The starting design is a 93-residue minibinder modelled against a DUF3969 family protein from Rodentolepis nana. The target sequence may represent just one domain of that protein.

Starting design: MSSYYLSPLGLILNAVRKILYAYRVRKKAKRSKKLSEETREALIEDLDELLEEKYRRLEELMESASPEDREIVAENYEEAKEVIRRFREERNQ

Target: MEKTIITEDNGVVLLKDEHLIHFSLFQFYPNITEDPFVMDTVSKASMLALCEWIDYRDINRMINRVGEFEKDFLDAHRSEFADLMDAAETLGFQAFLDVYNSLL

Modelled complex:
Amino acid sequence: MEKTIITEDNGVVLLKDEHLIHFSLFQFYPNITEDPFVMDTVSKASMLALCEWIDYRDINRMINRVGEFEKDFLDAHRSEFADLMDAAETLGFQAFLDVYNSLL
Amino acid sequence: MSSYYLSPLGLILNAVRKILYAYRVRKKAKRSKKLSEETREALIEDLDELLEEKYRRLEELMESASPEDREIVAENYEEAKEVIRRFREERNQ
Repeated sequence: MEKTIITEDNGVVLLKDEHLIHFSLFQFYPNITEDPFVMDTVSKASMLALCEWIDYRDINRMINRVGEFEKDFLDAHRSEFADLMDAAETLGFQAFLDVYNSLL
Repeated sequence: MSSYYLSPLGLILNAVRKILYAYRVRKKAKRSKKLSEETREALIEDLDELLEEKYRRLEELMESASPEDREIVAENYEEAKEVIRRFREERNQ
């Protein structure tokens, strides 16, 4: 399944199944008929960063370096970290929230 | 293409929510025992800049808002101002 998202800054992000399964927001609205779906509270940059986290966390788990990745990701995205946490809340990205609420 | 945009009221309420959330993250960062001192200090400095930017955005939205909209969001706006006041006091300590 693919879903096209229009972000608060009028960006376009295409979410595929490997990303969508992490965002419980879309489980609460299974009959969303709009294509694209508008998310006026999440920026394109935040959406892409969360997708990056999903992609690279899986890779780092396979090589047993997930803890280092989580800290590196925070450092790399430090200036907008609060916005990322807010975006994760909006999307219902609990895995991200669990990691960083524990790390802080 | 059909889309849903935040109304002027929605934009104000979203700006308030982001300020409240950023302040919560700042408090967690300040109390963190797990972050290195270097990371904690850098994160707090970045959060301080973000909070000021979000407040400037909120002020712009309020300035352009109708009197009716200002009345509807008055309590939310006061809550955001209180958070900003606390943040600035804490930063100066």

The binder's first helix lies across the target, placing N14, R17 and K18 near target E8, T41 and D86, and Y21 and V25 against the target helix bearing A82, M85 and E89. The following binder loop meets the target's C-terminus, S102 to L104. The second helix reaches target R78, S79, F81 and D83, while the binder's N-terminal loop rests by target V38 and D40.

All structures and binding changes described here come from computer prediction, and none was measured in a laboratory. Each design alters the parent, meaning the best design so far, and is judged against it.

## Design 1: K34N

Binder K34, in the loop after the first helix, hydrogen-bonds to the backbone of target S102 and rests against L103. Asparagine here is predicted to boost binding greatly, and this design becomes the parent. N34 makes the same contacts, so they do not explain the gain. Possibly a shorter, neutral side chain suits the loop better.

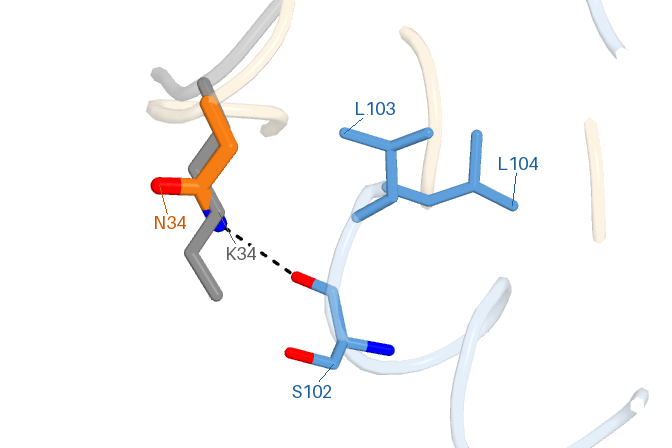
K34N beside target S102, L103 and L104, with the old side chain gray, the new one orange and target residues blue. In every panel, a dashed line is a polar contact in that particular model; only those that persist from model to model count as bonds in the text.

## Design 2: Y21V

On the binder's first helix, Y21 lies against target M85, D86 and E89, hydrogen-bonding to E89 and the M85 backbone. With valine, predicted affinity is higher, and the substitution is kept.

V21 touches only target D86, but its neighbours gain: binder R17 hydrogen-bonds to target T90, R24 pairs with E89, and V25 reaches M85. Binder L43 loses target F81. Removing the ring may let the helix settle more favorably.

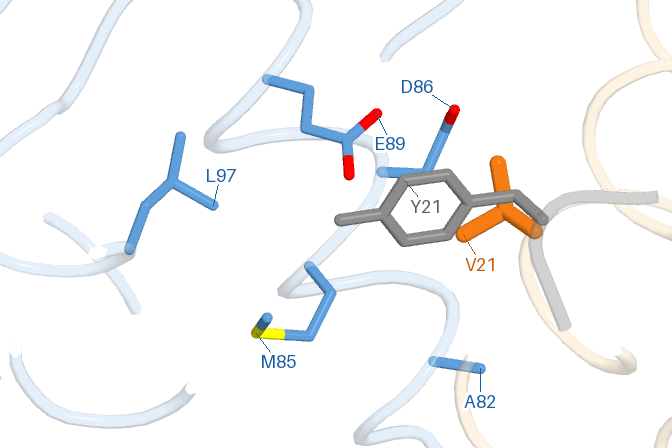
Y21V with target A82, M85, D86 and E89.

## Design 3: L43Q

L43, on the binder's second helix, leans against target R78. Glutamine brings a large predicted loss, and the parent stays. The binder can no longer be placed reliably, so there are no new contacts to interpret. A polar amide may be a poor replacement for a hydrophobic side chain that helps seat this helix.

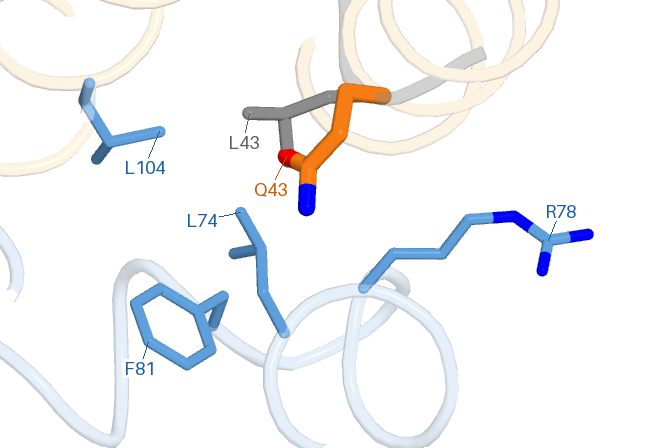
L43Q with target L74, R78, F81 and L104.

## Design 4: L35V

Binder loop residue L35 touches target L103. Computed binding goes down with valine, so leucine is retained. V35 still meets L103, which leaves the loss without a clear explanation, though the shorter side chain may fit less snugly.

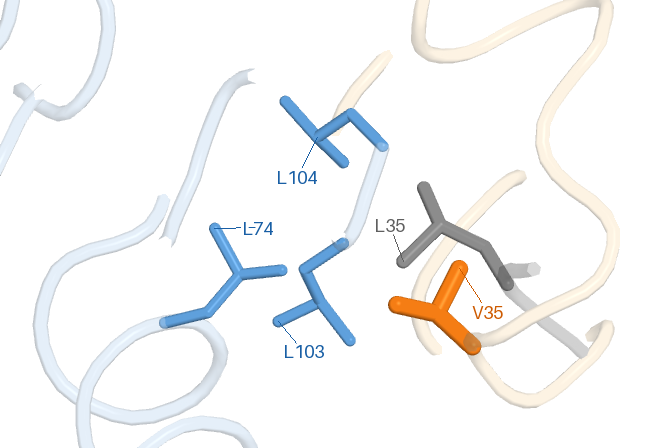
L35V with target L74, L103 and L104.

## Design 5: N14T

N14, on the binder's first helix, hydrogen-bonds to target E8 and sits against T41. Threonine leaves predicted affinity essentially unchanged and is not carried forward. T14 keeps the T41 contact without the bond to E8. Meanwhile binder L6 gains a backbone hydrogen bond to target D40, and binder R17 loses its bond to target T90. These changes may roughly cancel.

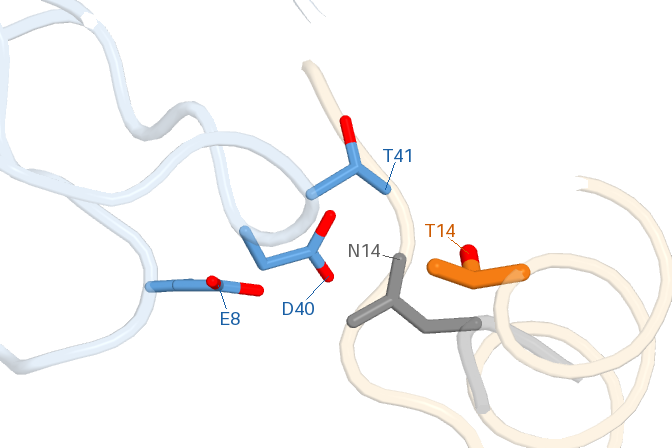
N14T with target E8, D40 and T41.

## Design 6: V21L

The parent's V21 rests against target D86. Leucine is predicted to diminish binding sharply, and valine stays. No dependable arrangement of the complex emerges. Leucine is longer and branches farther from the backbone, which may fit poorly here. Size alone is an incomplete explanation, since the starting design docks with a larger tyrosine.

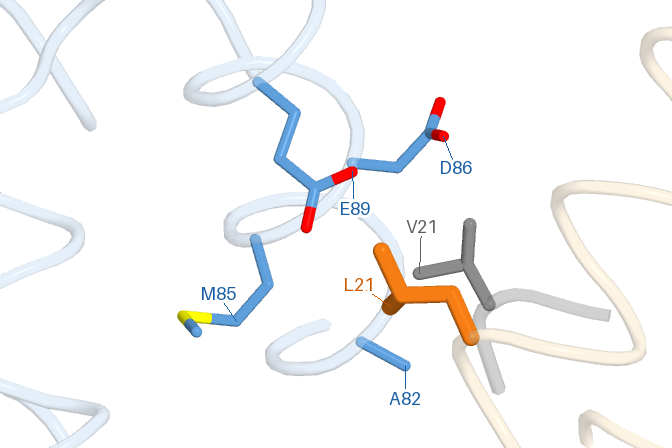
V21L with target A82, M85, D86 and E89.

## Design 7: R17N

From the binder's first helix, R17 forms a salt bridge with target D86 and hydrogen-bonds to T41 and T90. Predicted affinity is much lower with asparagine, and the design is set aside. N17 makes only a hydrogen bond to D86. It probably lacks both the charge to complement that carboxylate and the length to reach the threonines.

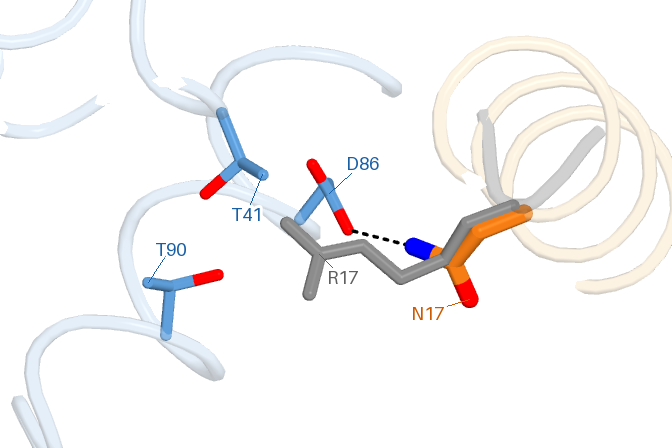
R17N with target T41, D86 and T90.

## Design 8: A22E

A22, on the binder's first helix, only grazes target A82. With glutamate, computed binding goes down steeply, so alanine remains.

E22 makes fuller contact with A82 but brings its negative charge close to target D83. Binder V25 and T39 gain contacts with target F81 and D75, while binder R17, K18 and L35 lose theirs with target T90, T41 and L103. Charge repulsion is the likely cause, and the new contacts do not compensate.

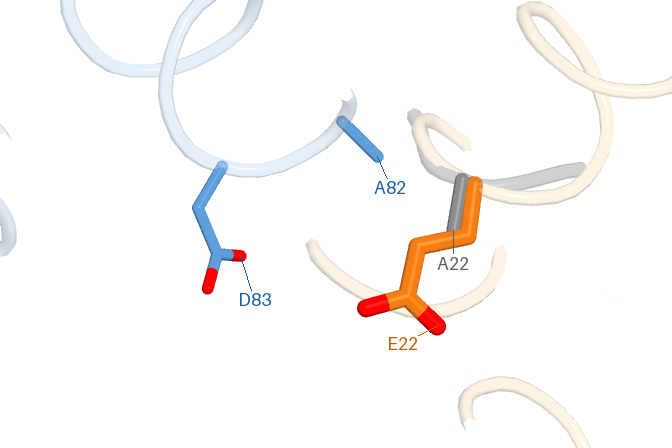
A22E with target A82 and D83.

## Design 9: V25Y

Binder V25, farther along the first helix, nestles against target A82 and M85. Tyrosine gives a predicted loss and is not adopted.

Y25 keeps M85, gives up A82, reaches target L104 and hydrogen-bonds to E89. The binder loop also changes partners: N34 and L35 move from target L103 to L104, and S32 bonds to the L104 backbone. The ring may be too bulky to fit without disturbing the target's C-terminus.

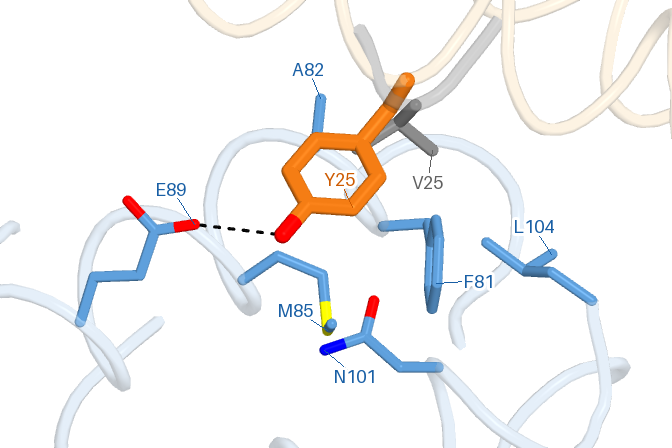
V25Y with target A82, M85, E89 and L104.

## Design 10: L43V

This substitution puts valine at binder L43, the second-helix residue beside target R78. Predicted affinity is far lower, and the parent stands. The binder's position on the target becomes uncertain. Since both glutamine and valine fare badly, hydrophobic character alone seems insufficient, and leucine's reach or shape probably matters.

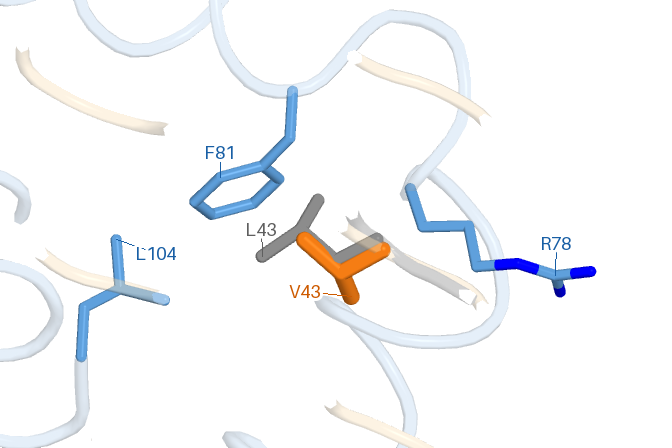
L43V with target R78, F81 and L104.

## Design 11: K18R

In the parent's first helix, K18 hydrogen-bonds to the backbone of target T41 and forms a salt bridge with D86. Computed binding goes up with arginine, making this the new parent.

R18 preserves both interactions, lies against D86 and adds a salt bridge to target E8. Binder N14 and R17 gain hydrogen bonds to the backbones of target D40 and T41, and binder V21 reaches target M85, although R17 lets go of T90. Arginine's broad guanidinium group probably helps by engaging both acidic residues at once.

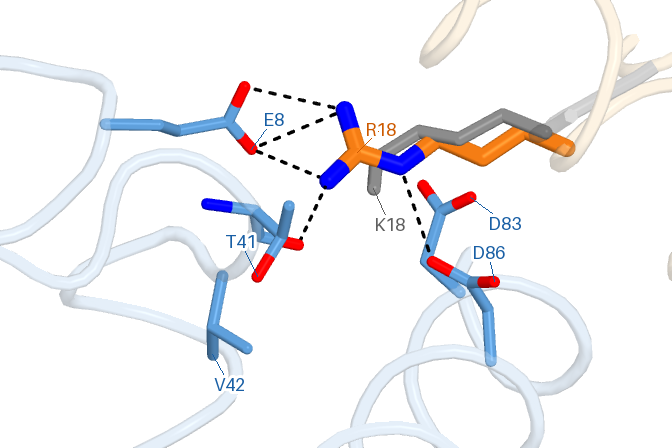
K18R with target E8, T41 and D86.

## Design 12: D46G

D46, on the binder's second helix, contacts target R78 and S79 and forms a salt bridge with that arginine. Glycine is predicted to diminish binding, so aspartate is kept. G46 merely brushes S79, while binder N34 gains a hydrogen bond to the backbone of target L103. The missing charge pair is a likely cause, and glycine may also loosen the helix.

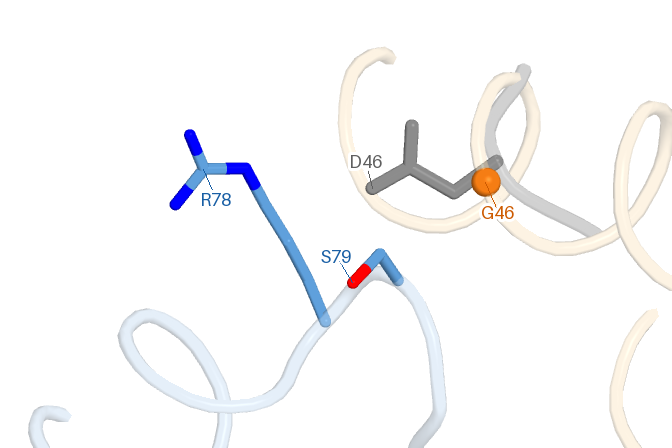
D46G with target R78 and S79.

## Design 13: K28Y

Late in the binder's first helix, K28 lies along target N101 and L104. The result with tyrosine is a large predicted loss, and lysine stays.

Y28 retains only L104. Binder N34 gains a bond to the backbone of target L103, but L35 loses touch with that residue, and binder N14 and R17 lose their bonds to the target backbone. A rigid ring may shift the helix where flexible lysine can adapt.

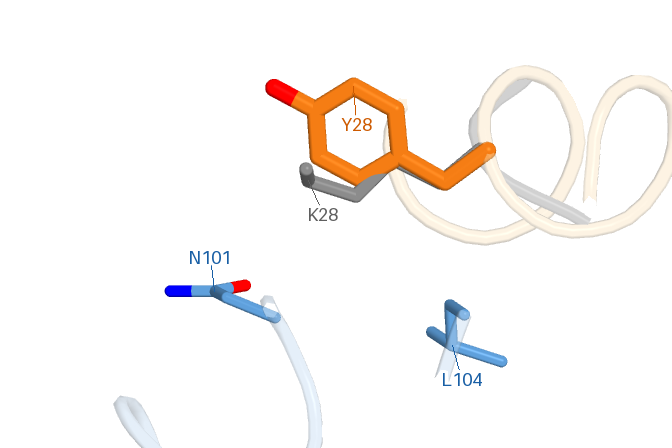
K28Y with target N101 and L104.

## Design 14: R17Y

In the current parent, R17 pairs with target D86 and hydrogen-bonds to the T41 backbone. Computed binding goes down a long way with tyrosine, and the substitution is dropped. The modelled placement is too uncertain to assign contacts. Tyrosine and asparagine both remove the positive charge, which suggests that the salt bridge matters.

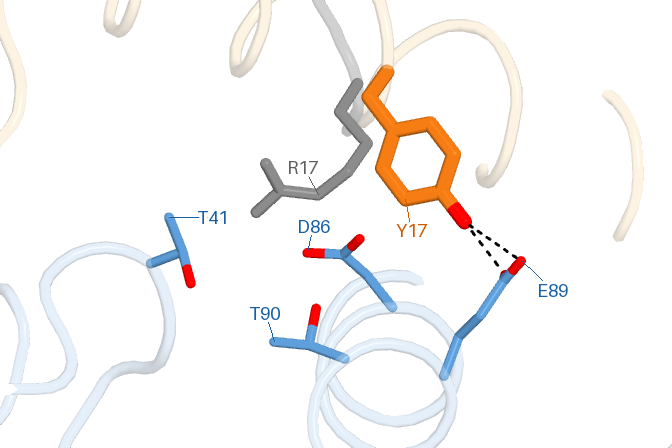
R17Y with target T41, D86, E89 and T90.

## Design 15: V21I

Binder V21 now touches both M85 and D86 of the target. Isoleucine is predicted to diminish binding greatly, leaving the parent unchanged.

I21 keeps only D86. Binder R17 trades its bond to the target T41 backbone for bonds to T90 and the D86 backbone. Binder N14 loses its bond to target D40, R18 sits less closely against D86, and L6 meets T41. Isoleucine shares valine's branching near the backbone, so one extra carbon seems enough to disturb the fit.

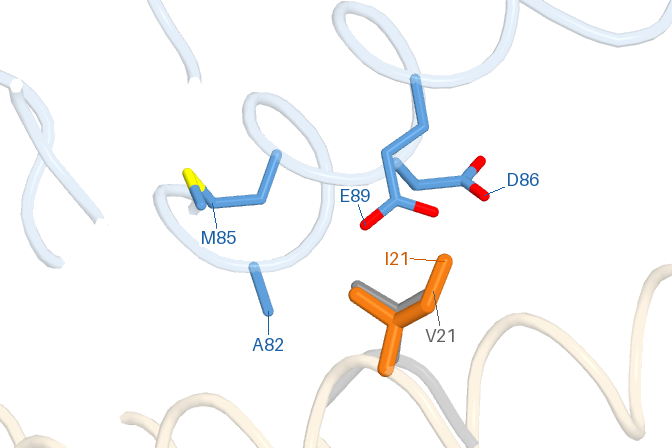
V21I with target A82, M85, D86 and E89.

## Design 16: L35V

Valine again replaces binder L35, the loop residue against target L103, this time in a parent carrying R18. Predicted affinity is lower, and leucine is retained.

V35 still touches L103. Binder S32 and N34 gain bonds to that residue's backbone and Y4 meets target N10, while binder N14 and R17 lose their bonds to the target backbone. A loss in both parents suggests that the loop benefits from leucine's extra reach.

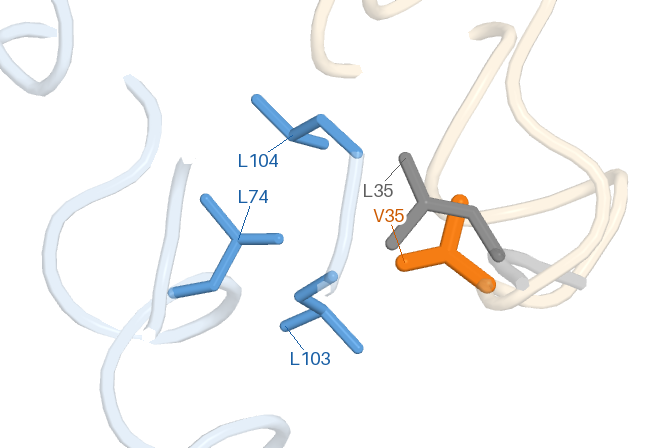
L35V with target L74, L103 and L104.

## What the target wants

The best design overall is design 11, which carries K34N, Y21V and K18R. Its predicted affinity is much higher than that of the start, and its interface is modelled with confidence.

Final design: MSSYYLSPLGLILNAVRRILVAYRVRKKAKRSKNLSEETREALIEDLDELLEEKYRRLEELMESASPEDREIVAENYEEAKEVIRRFREERNQ

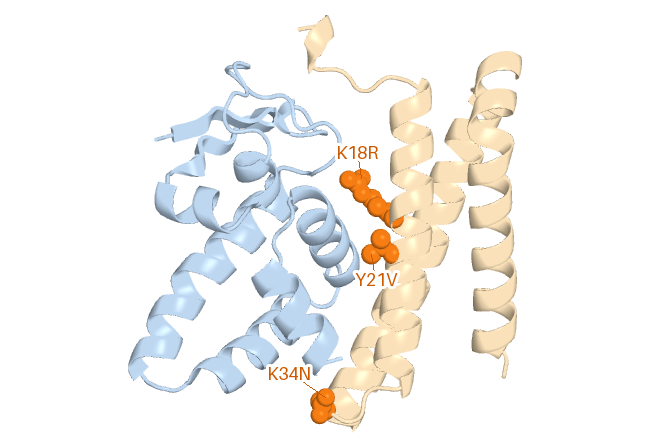
The final complex, with the target pale blue, the binder pale orange and the side chains from K18R, Y21V and K34N as orange spheres.

The predictions favor a first helix that offers long, positive side chains to the target's acidic surface. Arginines at binder positions 17 and 18 engage target D86 and the T41 backbone, with R18 also reaching E8, and binder R24 pairs with target E89. Nearby, small nonpolar residues do best: valine at binder positions 21 and 25, against target M85, and alanine at 22. Position 14 accepts asparagine or threonine.

At the target's C-terminus, the favored binder residues are lysine at 28, asparagine at 34 and leucine at 35. The second helix meets target R78 with leucine at 43 and aspartate at 46. Binder K54 pairs with target D83, though its contribution, like that of R24, is untested.

The predictions argue against removing the binder's charge at 17 or 46, placing an acid beside target D83, putting aromatic rings at 25 or 28, and shortening the leucines at 35 or 43 or making 43 polar. At position 21, even leucine and isoleucine, close chemical relatives of valine, bring large predicted losses.